# Swapping residues in a minibinder against a Ferrimonas Hpt domain

The target, an Hpt domain-containing protein from Ferrimonas: MAVILNETCIDNLAADAGEDLLGELITVFIDEMEHRQEQVREANVMGQYQELAHSIKGSALTFGADALAEIAKEIEHRSKDQDQEVTAKLPELELCLKQTREQYQNYLNKLP

The starting design, a 76-residue minibinder: NRRREVEREIEEVKIELTEVFLKIVERIIERFREEEEDDDDDDDDEEDVIDAILDAYDIFIKLFERLKRKIERAAQ

This is the structural model for those sequences.
């Protein structure tokens, strides 16, 4: 199973952004994932699943949330294929969103 | 004078965020090159890169607005 927070990716992001901006960037990511979780709960058609999963995947890859990116990629592919079994995957996505927000919040709390 | 100083600070943040964004774009491109070997759908890979860049840009716009509001509030 892929990691929830890829420390190498976060280290690279920290090097690019500097310490002053890293905390703000992670805060924006956490807020975005909270918003996406609300949208996932409200979604009820394949096109919505596909669009949400695509957006979640992009953000997750940017921030190193590899477990989230992996399940989002799966949901995007199943939704594109009209695979009705994708709805059984949505609770896994919601759980992974929650776990990702928690781990990134923990990381944020440890920053100076 | 205070308004000019606030505008200068906002411009400096914009420049700094633009430089960071471009570094992140470079890393997004590099990550997709590493996945190139898996290759089924080459066209889909290019759209995925573009979409990842656009998603990152949206995050940076939101960060810019957040920092701009902080600067403006501190000047009040």
């Amino acid at each position: 199973m892929a990691v929830i927070l890829n420390e190498t990716c976060i280290d690279n992001l920290a090097a690019d952004a500097g310490e002053d901006l890293l905390g703000e960037l992670i805060t924006v990511f956490i807020d975005e994932m909270e918003h996406r979780q609300e949208q996932v709960r409200e979604a009820n058609v394949m096109g919505q699943y596909q669009e949400l999963a695509h957006s979640i995947k992009g953000s997750a890859l940017t921030f190193g949330a590899d477990a989230l990116a992996e399940i989002a990629k799966e949901i995007e592919h199943r939704s594109k294929d009209q695979d009705q079994e994708v709805t059984a995957k949505l609770p896994e996505l919601e759980l992974c969103l929650k776990q990702t927000r928690e781990q990134y919040q923990n990381y944020l709390n440890k920053l100076p | 004078n205070r308004r000019r100083e606030v505008e200068r600070e906002i411009e400096e943040v914009k420049i700094e965020l633009t430089e960071v964004f471009l570094k992140i774009v470079e890393r997004i491109i590099e990550r997709f090159r590493e996945e190139e070997e898996d290759d089924d759908d080459d066209d889909d890979d290019e759209e995925d890169v573009i979409d990842a860049i656009l998603d990152a840009y949206d995050i940076f716009i939101k960060l810019f607005e957040r920092l701009k509001r902080k600067i403006e509030r501190a000047a009040q």

The site is mostly helical. It has hydrophobic side chains (L13, L21, L25, V28, L61, F63) alongside acidic ones (D16, E24, E32) and lysines (K57, K80). The binder covers it with two helices joined by an acidic loop.

Every structure and every effect on binding described here comes from computation, not experiment. Each mutant is compared with the template, the best design so far. Residues belong to the binder unless marked as the target's.

## D55E/K70R

Q: In helix 2, D55 rests against target G58, and K70 forms a salt bridge with target E24. True or false: D55E/K70R strengthens predicted binding.

A: False; it is essentially unchanged, and the template stays. E55 adds hydrogen bonds to target S55 and S59, and R70 keeps the bridge. Both swaps preserve charge, which may be why little changes.

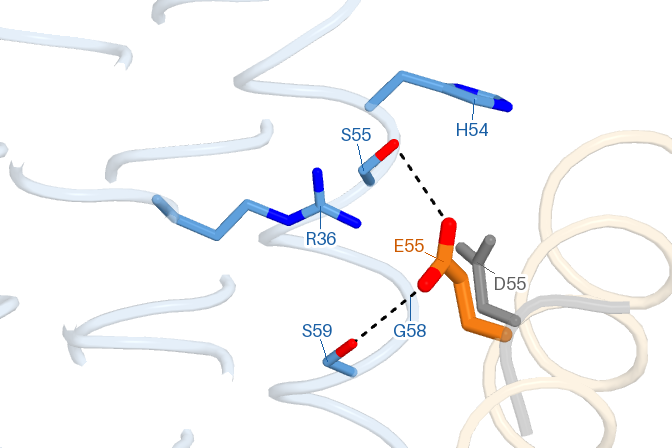
D55E near target S55, G58 and S59, with the old side chain gray, the new one orange and target residues blue. Dashes in these pictures mark polar contacts in a single prediction; only those that persist from model to model count as bonds in the text.

## D44E

Q: Loop residue D44 pairs with target K80. Is predicted binding gained or reduced with D44E?

A: Neither, so the swap is dropped. E44 makes no lasting contact, which suggests that this salt bridge contributes little.

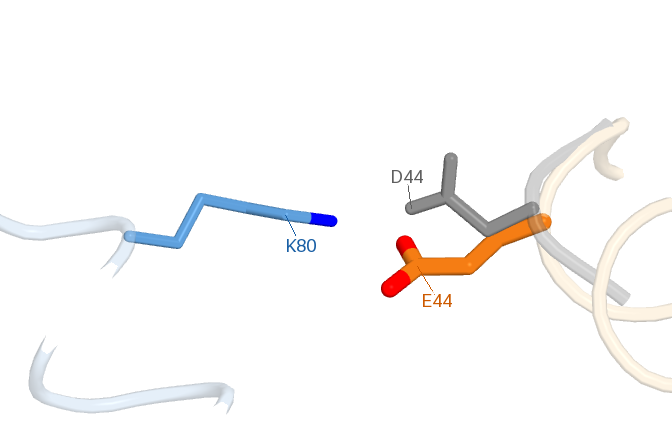
D44E beside target K80.

## E16R

Q: E16, in helix 1, lies against target L21. What happens to predicted binding if we go with E16R?

A: It improves greatly, and this mutant becomes the template. R16 still touches target L21, and adds a salt bridge to target D20 and a hydrogen bond to the backbone of target A17. Replacing a negative charge with a positive one beside an aspartate probably explains much of the gain. Elsewhere, R66 settles against target T27, while R31 loses its bridge to target D66.

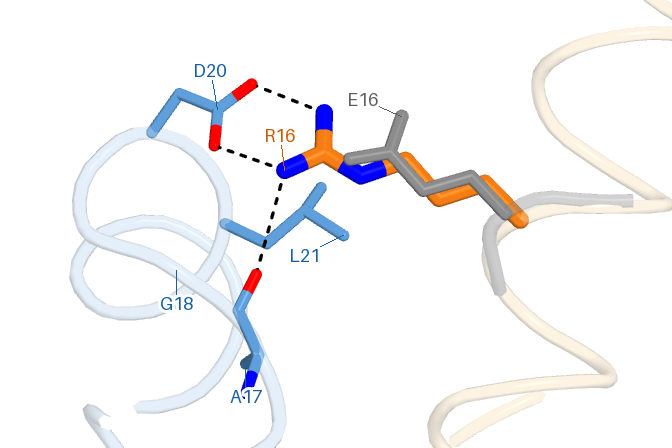
E16R with target A17, G18, D20 and L21.

## R16K

Q: R16 now engages target A17, D20 and L21. True or false: R16K strengthens predicted binding.

A: False; it gets weaker, and arginine stays. K16 keeps only the contact with target L21. Positive charge alone seems insufficient: arginine's longer reach and branched, hydrogen-bonding tip probably let it hold backbone and aspartate together.

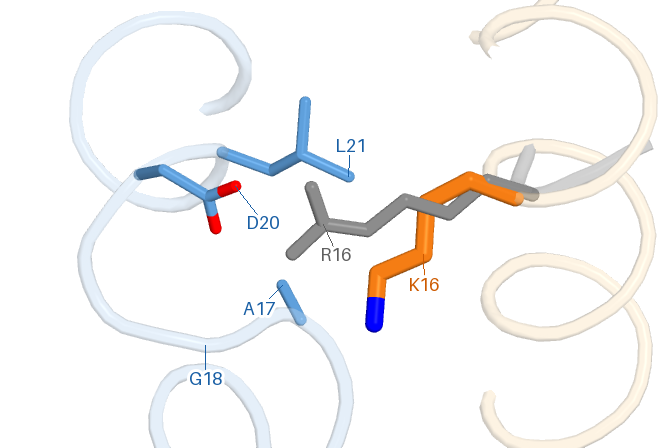
R16K with target A17, G18, D20 and L21.

## R27A/F60Y

Q: R27, in helix 1, lies along target N12 and D16 and forms a salt bridge with the latter. F60, in helix 2, touches target L25. Is predicted binding gained or reduced with R27A/F60Y?

A: Reduced, so neither swap is kept. Both new residues lack stable target contacts, and V20 parts from target D16. Losing the bridge could be costly, as could adding a hydroxyl near a leucine; this mutant cannot separate the two.

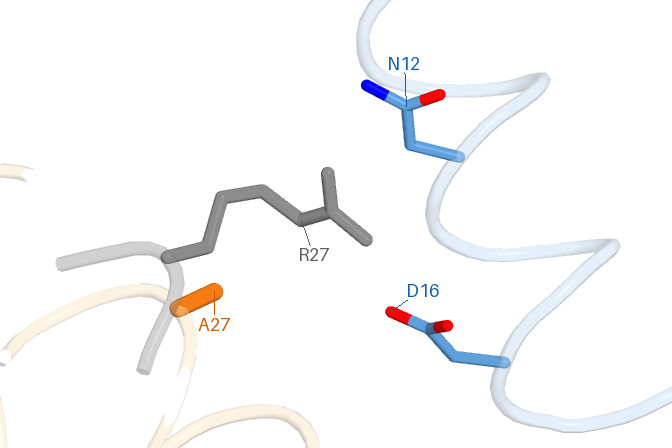
R27A near target N12 and D16.

## R31V/K62W

Q: In the template, R31 of helix 1 only grazes target C9, and K62 of helix 2 sits near the similarly charged target R36. What happens to predicted binding with R31V/K62W?

A: It gets weaker, and the template stays. W62 leans on target V28, V31 has no lasting contact, and R66 leaves target T27. Removing two positive charges near an acidic surface may hurt, though neither swap can be singled out.

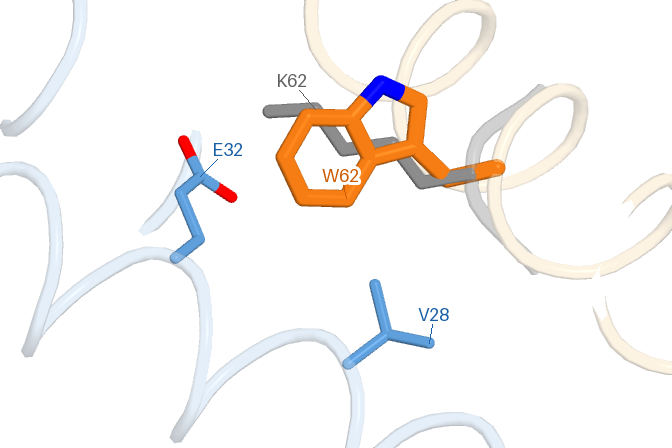
K62W near target V28 and E32.

## A56F/I59T

Q: In helix 2, A56 just reaches target T62, while I59 sits against target S59 and F63. True or false: A56F/I59T strengthens predicted binding.

A: True, and this becomes the template. F56 nestles against target L25, T62 and F63, plausibly filling space that alanine left empty. T59 touches target V28, E32 and F63 and hydrogen-bonds to the glutamate, as isoleucine's side chain cannot. In helix 1, I28 meets target T62, F32 meets target L61, and R31 regains its bridge to target D66. The credit belongs to the pair.

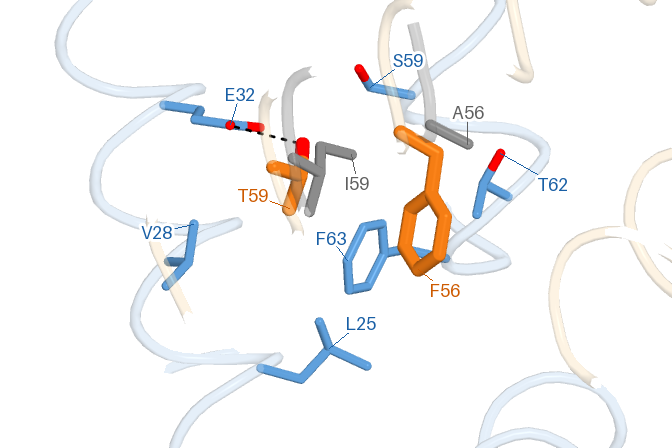
A56F/I59T with target L25, V28, E32, T62 and F63.

## R66H

Q: R66, in helix 2, forms a salt bridge with target E24 and rests on target T27. Is predicted binding gained or reduced with R66H?

A: Sharply reduced, so arginine stays. H66 manages only a hydrogen bond to target E24, and K62 loses its bridge to target E32. Histidine is shorter and mostly uncharged, so it probably anchors this stretch of helix less well.

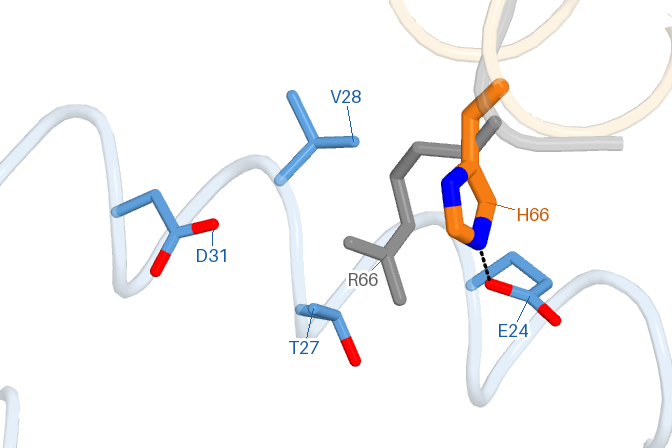
R66H with target E24, T27, V28 and D31.

## K23R

Q: K23, in helix 1, touches target D16. What happens to predicted binding if we go with K23R?

A: Nothing much, and the template stays. R23 makes the same contact without forming a salt bridge, so either basic residue seems to serve.

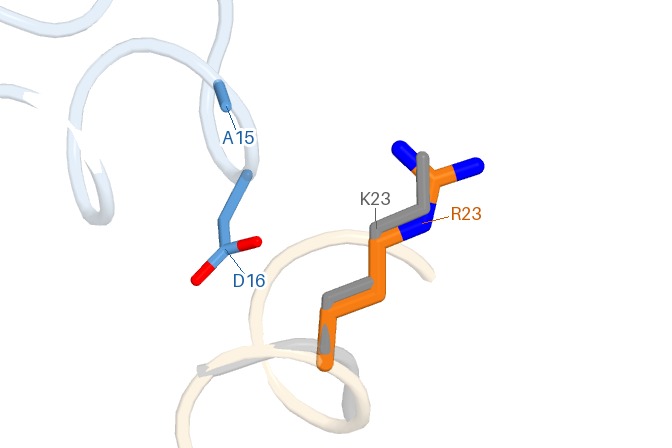
K23R near target A15 and D16.

## R3M/D44E

Q: R3, early in helix 1, has no lasting target contact, and loop residue D44 now only brushes target K80. True or false: R3M/D44E strengthens predicted binding.

A: False; it is essentially unchanged, and both swaps are dropped. Neither new residue holds on to the target, so there is probably little to gain or lose.

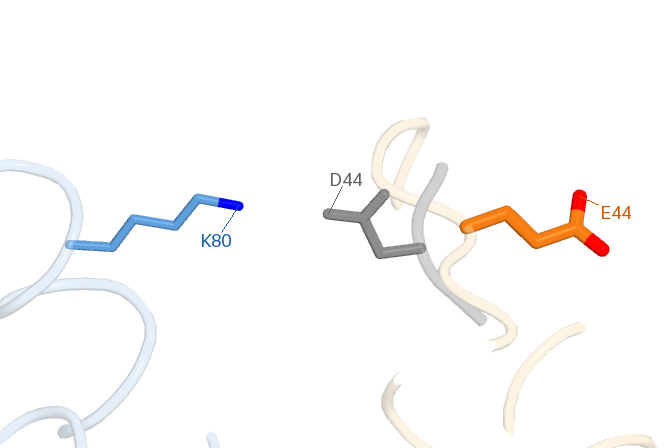
D44E beside target K80.

## R66H/I71G

Q: R66 engages target E24 and T27, while I71, further along helix 2, makes no stable target contact. Is predicted binding gained or reduced with R66H/I71G?

A: Greatly reduced, and the template stays. H66 touches and hydrogen-bonds to target E24, but the salt bridges from positions 66 and 62 disappear. G71 makes no contact. Glycine may loosen the helix, but R66H alone already causes a large predicted loss.

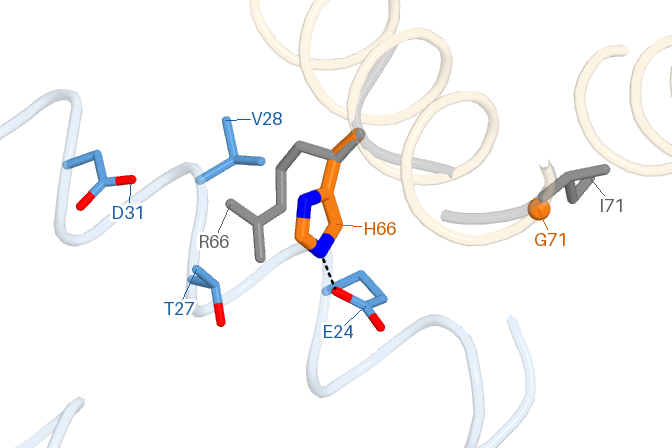
R66H/I71G, with target E24, T27, V28 and D31.

## F60M

Q: F60, in helix 2, now makes only glancing contact with target L25. What happens to predicted binding with F60M?

A: It improves, and this mutant becomes the template. M60 also just grazes target L25, and L63 loses its contact with that leucine, so the contacts do not explain the gain. A flexible side chain may simply fit here more easily than a ring.

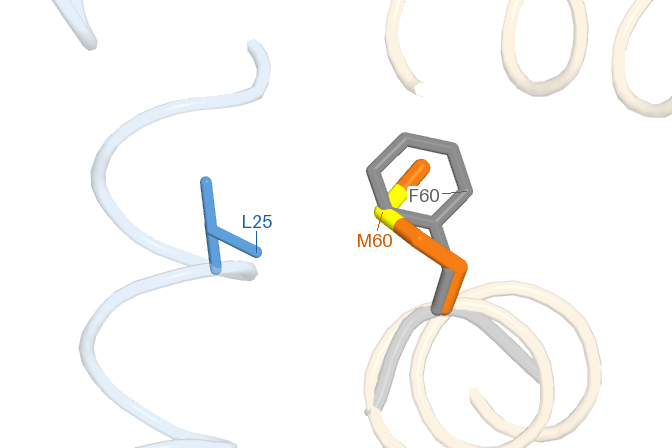
F60M beside target L25.

## E72L

Q: E72, near the end of helix 2, has no lasting target contact. True or false: E72L strengthens predicted binding.

A: False; it stays about the same, and the swap is dropped. L72 makes no contact either, so the position probably lies outside the interface.

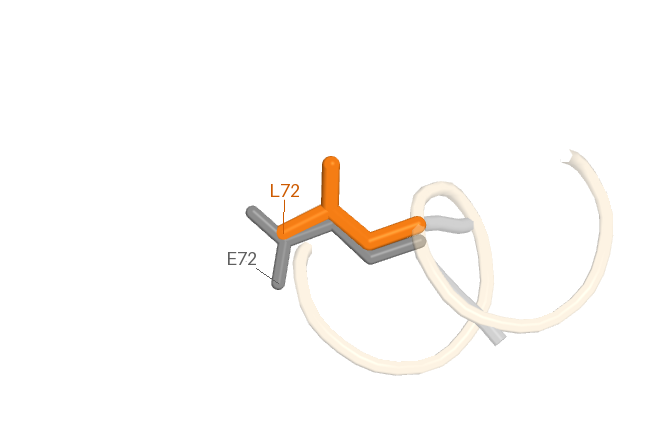
E72L, with no target residue close enough to be drawn.

## D51R

Q: D51, in helix 2, touches and hydrogen-bonds to target H54. Is predicted binding gained or reduced with D51R?

A: Reduced, so aspartate stays. R51 still touches target H54 and gains a salt bridge to target E51 and a hydrogen bond to target S55. It gives up the hydrogen bond to the histidine, which may matter more. A positive charge could also be unwelcome near target K57.

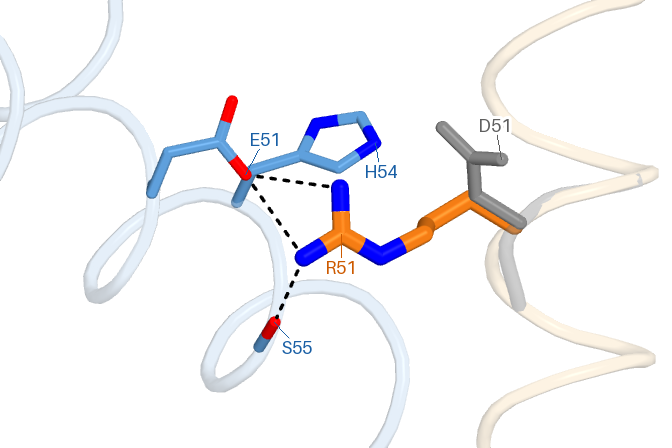
D51R with target E51, H54 and S55.

## R66H with M60 in place

Q: In the current template, R66 still pairs with target E24 and lies on target T27. What happens to predicted binding if we go with R66H here?

A: It gets weaker, and the template stays. H66 hardly reaches target E24, and T59 and K62 lose their polar bonds to target E32. New contacts from L17 to target L21 and from L63 to target L25 apparently cannot compensate.

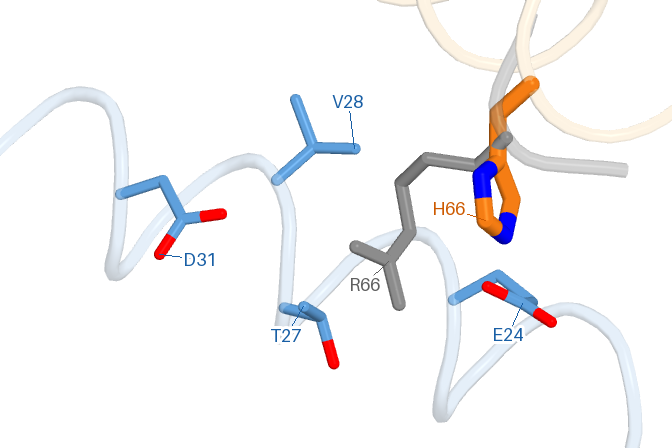
R66H with target E24, T27, V28 and D31.

## D55E/R66H

Q: D55 now only skims target S55, while R66 holds target E24 and T27. True or false: D55E/R66H strengthens predicted binding.

A: False; it weakens, and neither swap is kept. E55 gains a salt bridge to target R36, hydrogen-bonds to target S55 and touches target G58. H66 has just a hydrogen bond to target E24. The loss resembles that with R66H alone, suggesting that E55 offers no clear rescue.

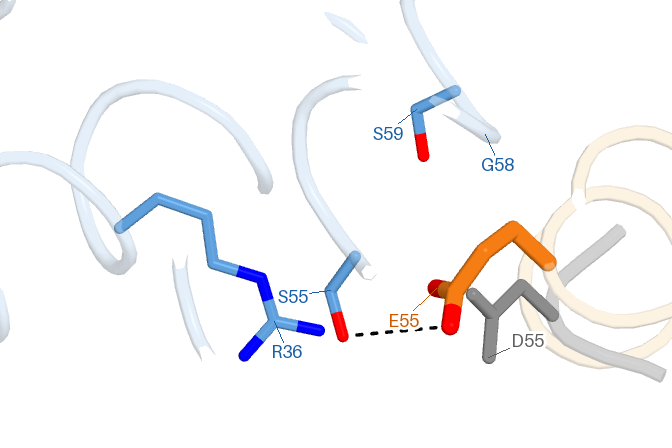
D55E with target R36, S55, G58 and S59.

## D44E/R66H

Q: In this template, D44 forms a salt bridge with target K80, and R66 with target E24. Is predicted binding gained or reduced with D44E/R66H?

A: Reduced, and the template stays. E44 keeps its bridge but approaches the similarly charged target E76, while H66 again trades a salt bridge for a hydrogen bond. R66H is the likelier cause, since D44E alone made little difference earlier.

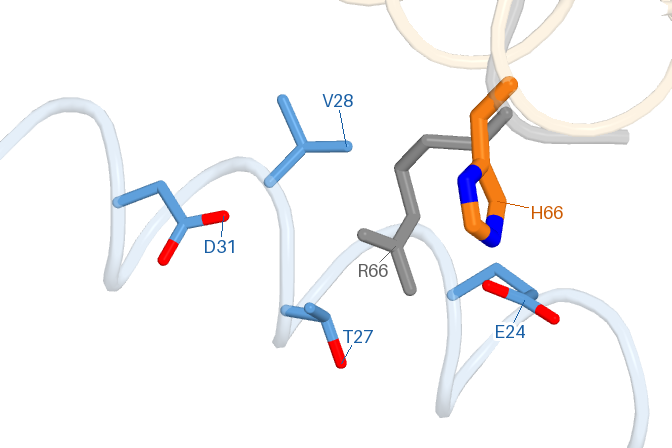
R66H with target E24, T27, V28 and D31.

## E16R/A56F/I59T/F60M

The best design carries these four swaps. It is predicted to bind far better than the start, and its modelled interface is a confident one.

Its sequence: NRRREVEREIEEVKIRLTEVFLKIVERIIERFREEEEDDDDDDDDEEDVIDAILDFYDTMIKLFERLKRKIERAAQ

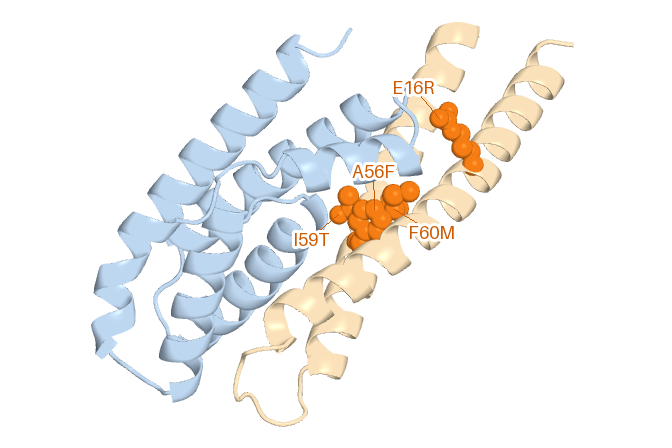
The whole final complex, with the target pale blue, the binder pale orange and the side chains that differ from the start as orange spheres.

## What this target wants from a binder

The predictions favor arginines facing the target's acidic residues: R16 at target D20 and the backbone of target A17, and R66 at target E24 and T27. Lysine at 16 and histidine at 66 both weaken predicted binding. R27, R31 and K62 also form salt bridges, with target D16, D66 and E32, and seem worth keeping, though they were replaced only in double mutants.

In the middle of helix 2, the predictions favor an aromatic F56 against target L25, T62 and F63, together with a small, polar T59 at target E32. They prefer methionine to phenylalanine at 60, and aspartate to arginine at 51, opposite target H54.

Conservative swaps at 23, 44, 55 and 70 offer little predicted gain, as do hydrophobic swaps at 3 and 72. Avoid judging a swap by its new contacts alone: R51 adds a salt bridge yet weakens predicted binding, while M60 adds no contact and improves it.